Swapping side chains on a minibinder for a plant phosphotransfer protein

The target is a histidine-containing phosphotransfer protein from Rosaceae.

Target sequence: MAGKDLNQKLNELISSLQDQGILDDYFDELKGLQDEQSPQFVTNTITIYLGGADDTIAELTKNLSEPAVNYPRVTYLADKLKGSSMSIGGARMADVCAELCEASEANKREACLALFGGVNREYSILQESLNKIAQLEQAIHDNKD

Starting binder, the first baseline: DEIIRELKKQLIERLDFIIRRFQRGGREDIEELKKEFRAVFRVIYLVIVQSGGYDISPDDVDDKADELVDKVADGDDFEEILEELKEFLLN

Backbone model:
Amino acid sequence: MAGKDLNQKLNELISSLQDQGILDDYFDELKGLQDEQSPQFVTNTITIYLGGADDTIAELTKNLSEPAVNYPRVTYLADKLKGSSMSIGGARMADVCAELCEASEANKREACLALFGGVNREYSILQESLNKIAQLEQAIHDNKD
Amino acid sequence: DEIIRELKKQLIERLDFIIRRFQRGGREDIEELKKEFRAVFRVIYLVIVQSGGYDISPDDVDDKADELVDKVADGDDFEEILEELKEFLLN
Repeated sequence: MAGKDLNQKLNELISSLQDQGILDDYFDELKGLQDEQSPQFVTNTITIYLGGADDTIAELTKNLSEPAVNYPRVTYLADKLKGSSMSIGGARMADVCAELCEASEANKREACLALFGGVNREYSILQESLNKIAQLEQAIHDNKD
Repeated sequence: DEIIRELKKQLIERLDFIIRRFQRGGREDIEELKKEFRAVFRVIYLVIVQSGGYDISPDDVDDKADELVDKVADGDDFEEILEELKEFLLN
């Protein structure tokens, strides 16, 4: 009973996030890799993504706060964050990372600062969304005794 | 750390399972195999990024996954696929 309700809530959450573009269809394939032989695969993958993304965003913050922006480094970090976000299915997040990457390649300081604001806003949304998914996945796992 | 080690183990076992299932089942749905390979390889990318290895672009990861699907369809076994993956990751 409770397990069926939790799975339905999880599916509805994922579908809603996909409707909003926060997650793309790739997330279904990611979840499909989880089975009885690979328990908590989704939770573990979310944990790795969020840890790496937190570190990358912290370094972007430092670089973009400097009077002289290290554009090659910003480009590298934005591209890394784009790729990681694509790999977790974060389509909107990946898009804003791509825009930051392009602005950084063009050495456009004000564009980078504005786009990094967008990166932070989209990451907050994606992080909250992924944490909700992880909480439901954990509850489903705990309910299987 | 322990999450990375567990995830690496799960990824290797999952890849082996996917290849054996496709080849044993006589399934001919290459598109489903491509989706599964891309999913596995994207998680491999996340592990690499977290481990400090950034020498691979995300697009190259999808392309490599697709390339290795073709080899699986041609009959290469898990060990051959794993060897090619290791070579890809060393570039």

All structures and effects here are computed predictions, not measurements.

1. Q: What do Arg42→Asn and Leu46→Met do to the binder? A: Computed binding goes down sharply, so the baseline stays. Asn42 hydrogen-bonds to the target's Tyr26 and Ser87 but gives up arginine's bond to the Met86 backbone. Met46 keeps leucine's partners and also reaches the target's Thr45 and Ile88. Extra contacts evidently need not mean a better fit.

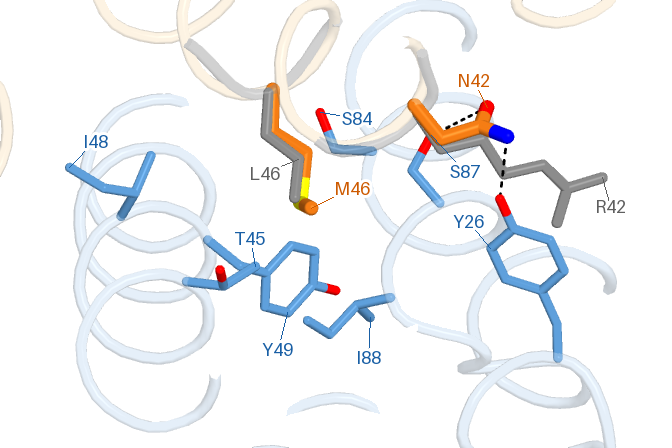
Arg42→Asn and Leu46→Met near target Tyr26, Tyr49 and Ser87, with old side chains gray, new ones orange and target residues blue. Each close-up shows one of several predicted models, with close polar atoms joined by dashes; the text follows the consensus of the predictions, so the two can differ.

2. Q: How do Gln10→Lys and Arg38→Met fare? A: Computed binding holds level, and neither is kept. Lys10 trades a hydrogen bond to the target's Pro39 backbone for a salt bridge with its Asp35. The binder's Arg14 loses that same bridge, so one positive charge may simply replace another. Arg38 only grazed the target, and Met38 finds no lasting partner.

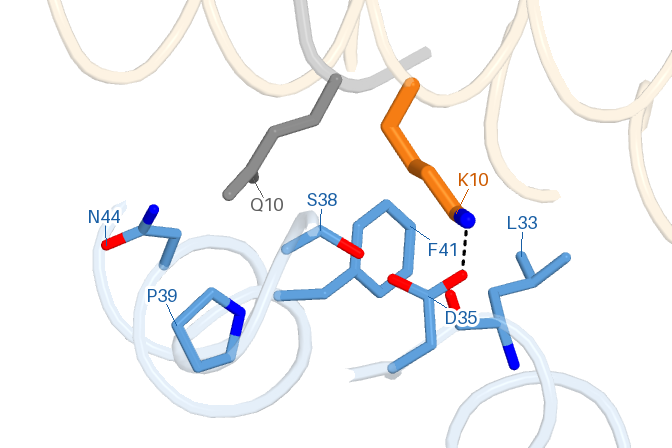
Gln10→Lys beside target Asp35, Ser38, Pro39 and Phe41.

3. Q: What about Lys35→Gln with Ala39→Val? A: The modelled interface deteriorates, and the pair is dropped. Gln35 loses lysine's contact with the target's Glu29. Val39, like alanine, sits against the target's Tyr26, Glu29 and Leu33, so its added bulk finds no new partner and may crowd the spot.

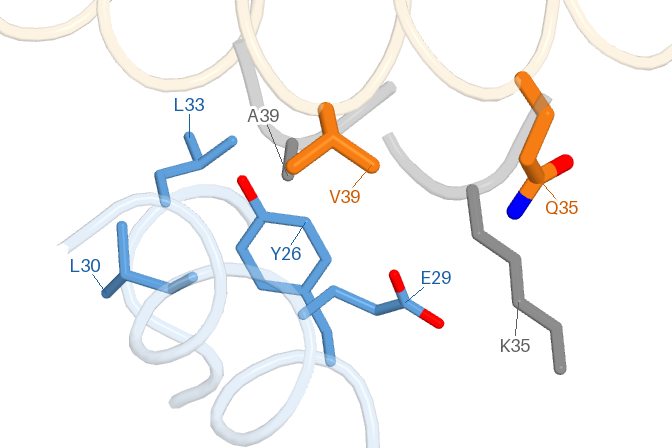
Lys35→Gln and Ala39→Val with target Tyr26, Glu29 and Leu33.

4. Q: What happens with Arg14→Glu and Leu46→Lys? A: The pair is computed to be strongly unfavorable and is discarded. No reliable bound arrangement emerges, so explanations rest on the old contacts. Glutamate would put a negative charge near the target's acidic Asp35, while lysine would bring a charge into leucine's seat against its Tyr49.

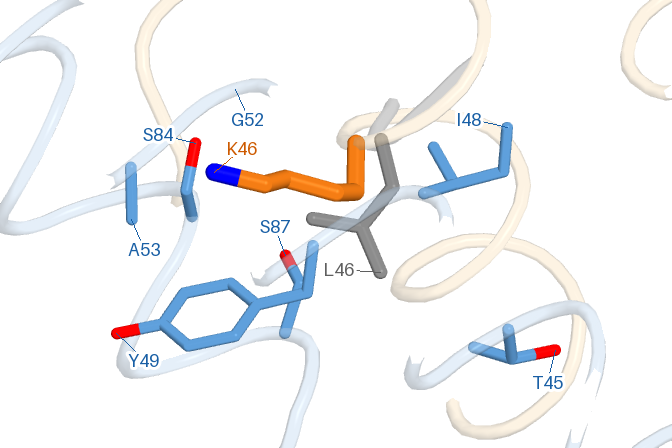
Leu46→Lys laid onto the earlier design's pose, near target Tyr49, Ser84 and Ser87.

5. Q: Do Ile4→Val and Tyr54→His change anything? A: Computed binding is about the same, as is the verdict on the baseline: it stays. The shorter Val4 only brushes the target's Ile48. His54, in a binder loop, meets the target's Lys80, where tyrosine had no consistent contact. The loss and gain may cancel, or both may be minor.

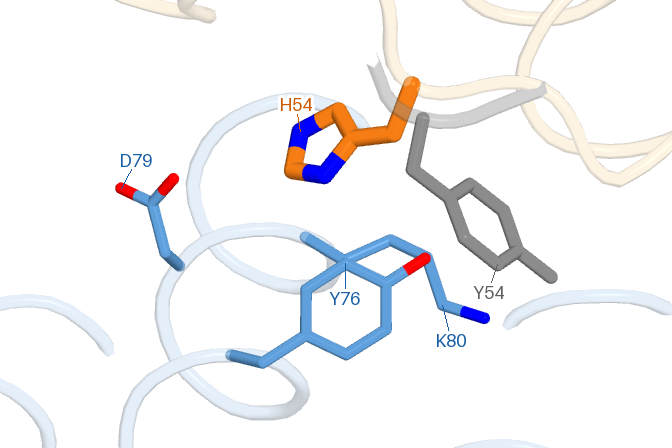
Tyr54→His near target Tyr76, Asp79 and Lys80.

6. Q: And Glu6→Ile with Lys35→Val? A: The pair is computed to be neutral and is not adopted. Binder position 6 skims the target's Asn44 either way. Val35 still touches the target's Glu29, suggesting that lysine's charge is dispensable there.

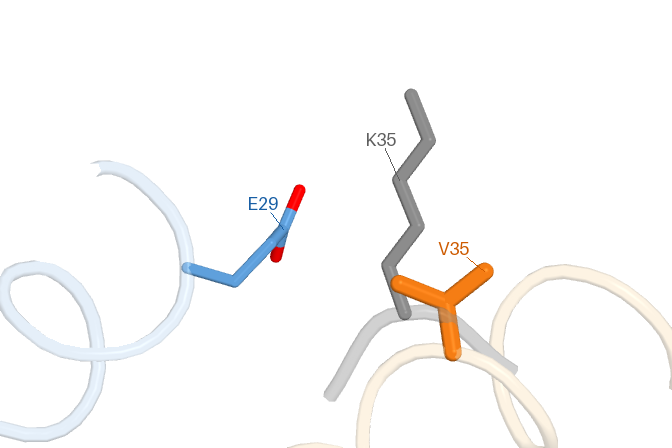
Lys35→Val next to target Glu29.

7. Q: What follows from Lys35→Trp and Val43→Thr? A: The modelled interface deteriorates badly, leaving the baseline in place. Trp35 spreads beyond the target's Glu29 onto Asp25 and Tyr26. Thr43 keeps the target's Phe41 but loses Thr45. A hydroxyl may suit that nonpolar spot poorly, or the large ring may shift the binder, whose first helix also loses contacts.

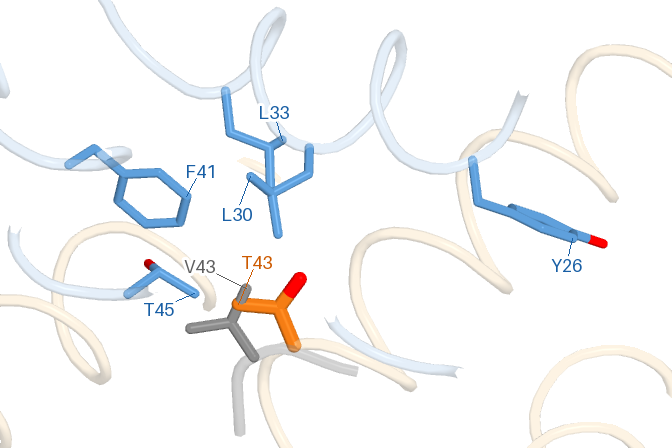
Val43→Thr with target Leu33, Phe41 and Thr45.

8. Q: How about Glu36→Gln and Leu46→Ile? A: Computed binding is essentially unchanged, and so the baseline stands. Position 36 stays marginal beside the target's Leu33. Ile46 keeps the target's Tyr49, Ser84 and Ser87 and adds Ile48 and Ile88. This site seems to accept another branched, nonpolar side chain of leucine's size.

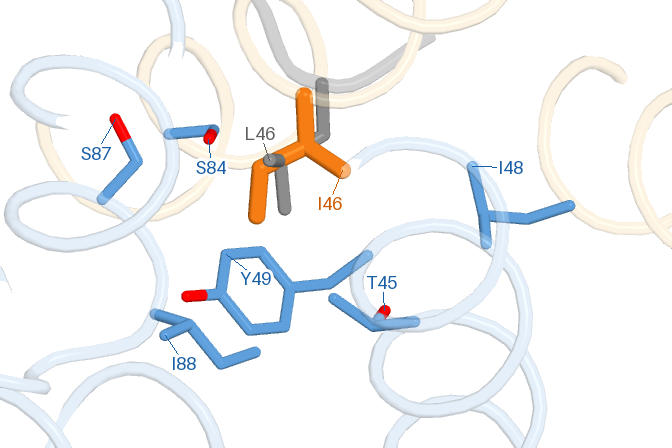
Leu46→Ile among target Ile48, Tyr49, Ser84, Ser87 and Ile88.

9. Q: What do Leu7→Phe and Leu46→Phe bring? A: Computed binding goes down steeply, and both are set aside. Phe7 adds the target's Thr45 to leucine's partners, while Phe46 gains Ile48 but loses Tyr49. The binder's Val43 and Tyr45 also shed contacts, as though one or both rings were too bulky to settle in.

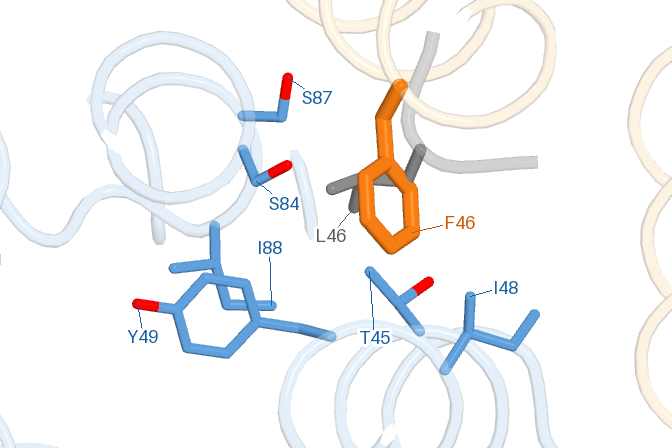
Leu46→Phe near target Ile48, Tyr49, Ser84 and Ser87.

10. Q: Where do Arg14→Asp and Ala39→Ile lead? A: They are computed to be unfavorable and go no further. Asp14 loses the salt bridge to the target's Asp35 and the hydrogen bond to its Leu33 backbone. Ile39 reaches nothing alanine did not. Both changes echo earlier setbacks, an acid at 14 and bulk at 39, but neither is tested alone.

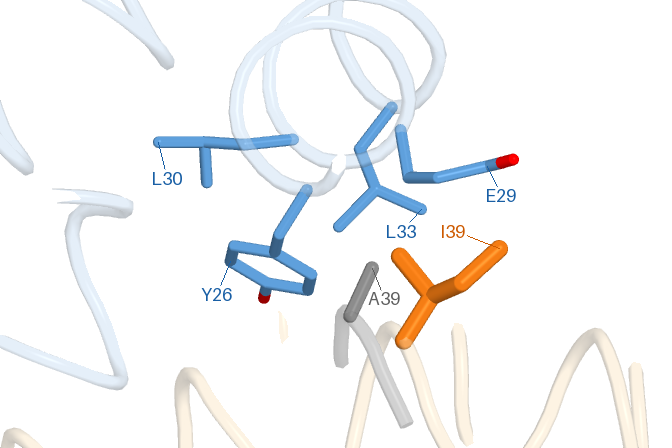
Ala39→Ile against target Tyr26, Glu29 and Leu33.

11. Q: What is the effect of Leu7→Met and Leu11→Ala? A: Computed binding goes down, so both leucines remain. Met7 keeps the target's Phe41, Asn44 and Ile48, but Ala11 no longer reaches Phe41. Less nonpolar cover for that ring is a plausible cause, although methionine's flexibility could also contribute.

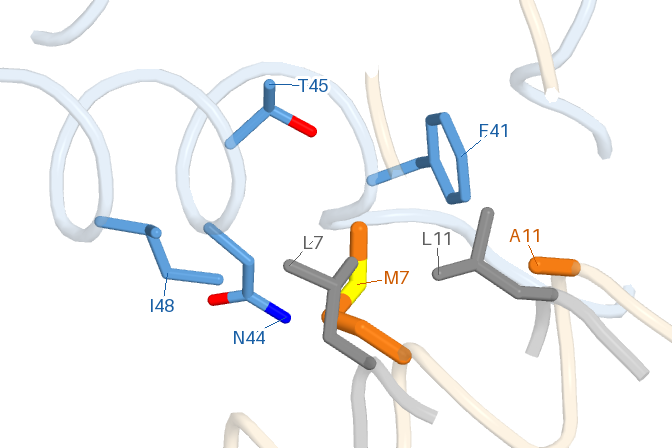
Leu7→Met and Leu11→Ala with target Phe41, Asn44 and Ile48.

12. Q: What comes of Ile3→Val and Leu11→Ile? A: The modelled interface is about as good as before, and the baseline is retained. Val3 preserves isoleucine's contacts with the target's Asn44, Thr47 and Ile48. Ile11 meets the target's Phe41 only lightly, so close contact from this position appears not to be essential.

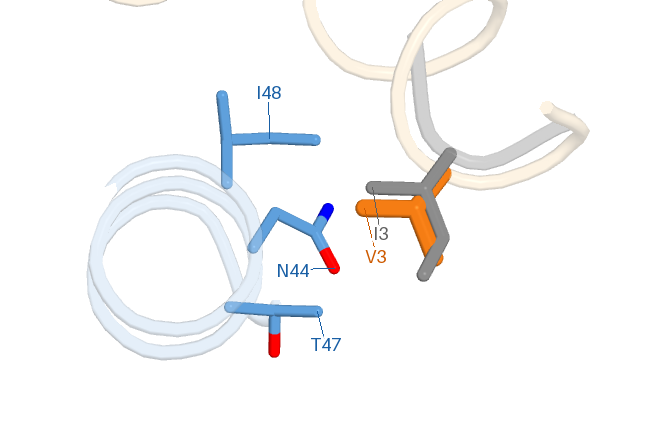
Ile3→Val beside target Asn44, Thr47 and Ile48.

13. Q: How do Leu7→Ile and Val40→Ile compare with the baseline? A: Computed binding stays about even, and neither carries forward. Ile7 lets go of the target's Phe41 but holds Asn44 and Ile48. Ile40 rests on the target's Leu33, as valine did. Modest reshaping of these nonpolar side chains seems tolerated.

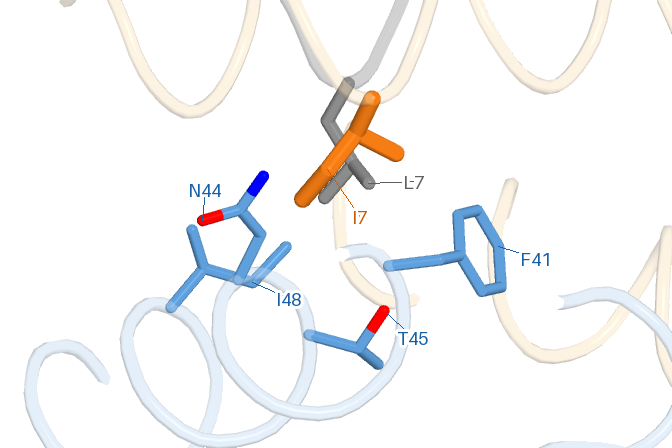
Leu7→Ile near target Phe41, Asn44 and Ile48.

14. Q: What happens with Ile3→Val and Pro58→Leu? A: Computed binding goes up, and this design becomes the baseline. Val3 again keeps its partners. Leu58, in the binder's third helix, extends from the target's Gly83 to Met86, while the binder's Arg42 loses its bond to that residue's backbone. Leucine against methionine is a natural nonpolar match and may explain the gain, though the swaps are not separated.

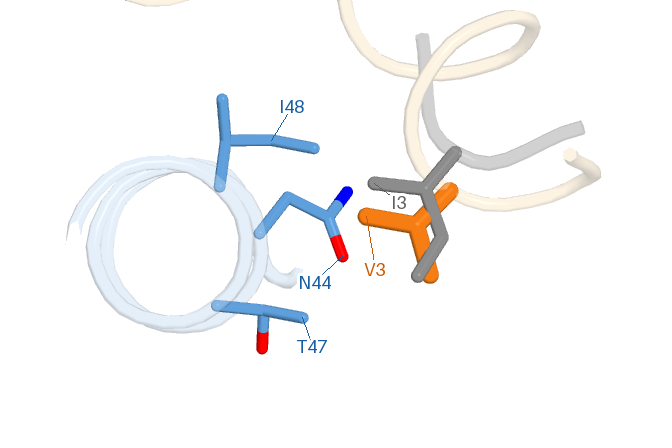
Ile3→Val with target Asn44, Thr47 and Ile48.

15. Q: What do Ile4→Leu and Leu7→Asp do? A: The modelled interface deteriorates, so the baseline from trial 14 stays. Asp7 loses the target's Phe41 and Asn44 and scarcely reaches Ile48. The binder's Val3 and Leu4 also come away from the target. A charge facing this largely nonpolar patch may loosen the start of the first helix.

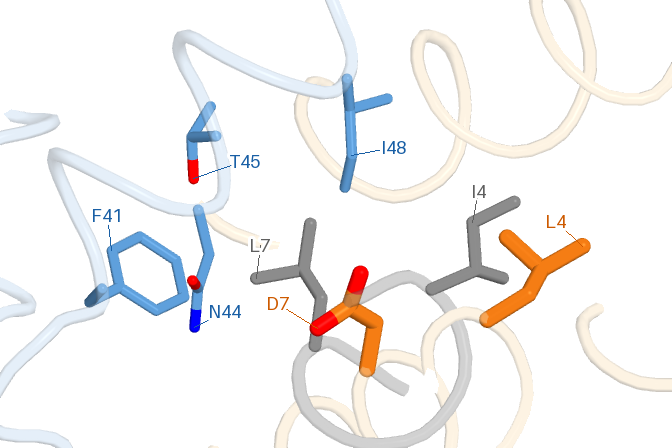
Ile4→Leu and Leu7→Asp near target Phe41, Asn44 and Ile48.

16. Q: And Ile4→Leu with Tyr54→Ser? A: The pair is computed to be favorable, and both swaps join the baseline. Leu4 lies against the target's Ile48, as isoleucine did, which points toward aspartate as the trouble in trial 15. Position 54, previously without a regular partner, gains a backbone hydrogen bond with the target's Tyr76, and the binder's Arg14 gains a bond to target Ser38. A smaller residue may let the loop settle, but the credit belongs to the pair.

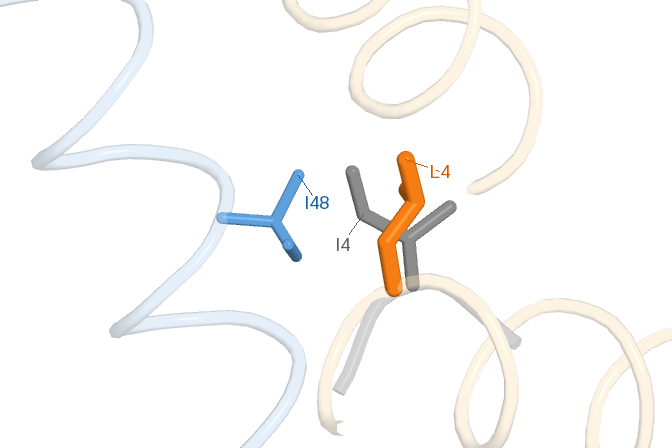
Ile4→Leu next to target Ile48.

The best design overall comes from trial 16 and carries Ile3→Val, Ile4→Leu, Tyr54→Ser and Pro58→Leu. Its computed binding is better than the starting binder's, and its interface is confidently predicted.

Final sequence: DEVLRELKKQLIERLDFIIRRFQRGGREDIEELKKEFRAVFRVIYLVIVQSGGSDISLDDVDDKADELVDKVADGDDFEEILEELKEFLLN

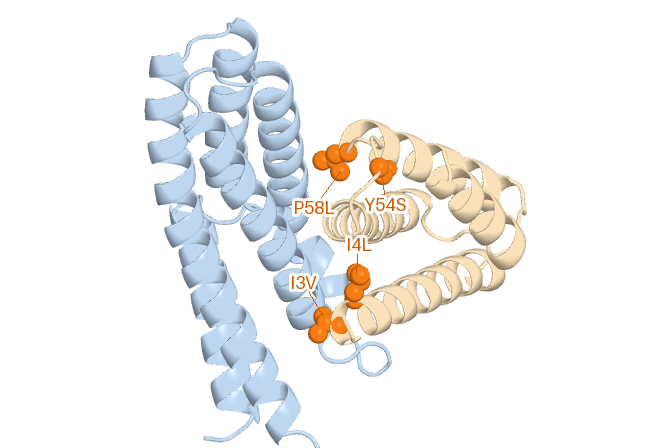
The final complex, with the target pale blue, the binder pale orange and side chains that differ from the start as orange spheres.

So what does this target want? The predictions favor medium-sized nonpolar side chains at binder positions 3, 4, 7 and 11, covering the target's Phe41 and Ile48. On the second helix, they favor a small Ala39 against the target's Tyr26, Val43 against its Phe41, and leucine or isoleucine at 46 against its Tyr49. The best design also keeps Arg14 beside the target's Asp35 and Arg42 along its Ser87, and adds Ser54 and Leu58 to reach its Tyr76 and Met86.

The predictions argue against acids at binder positions 7 and 14, a charge at 46, aromatic rings at 7 and 46, extra bulk at 39, a polar residue at 43, and shortening 11 or 42. Since every swap came with a partner, these cautions are inferences from pairs.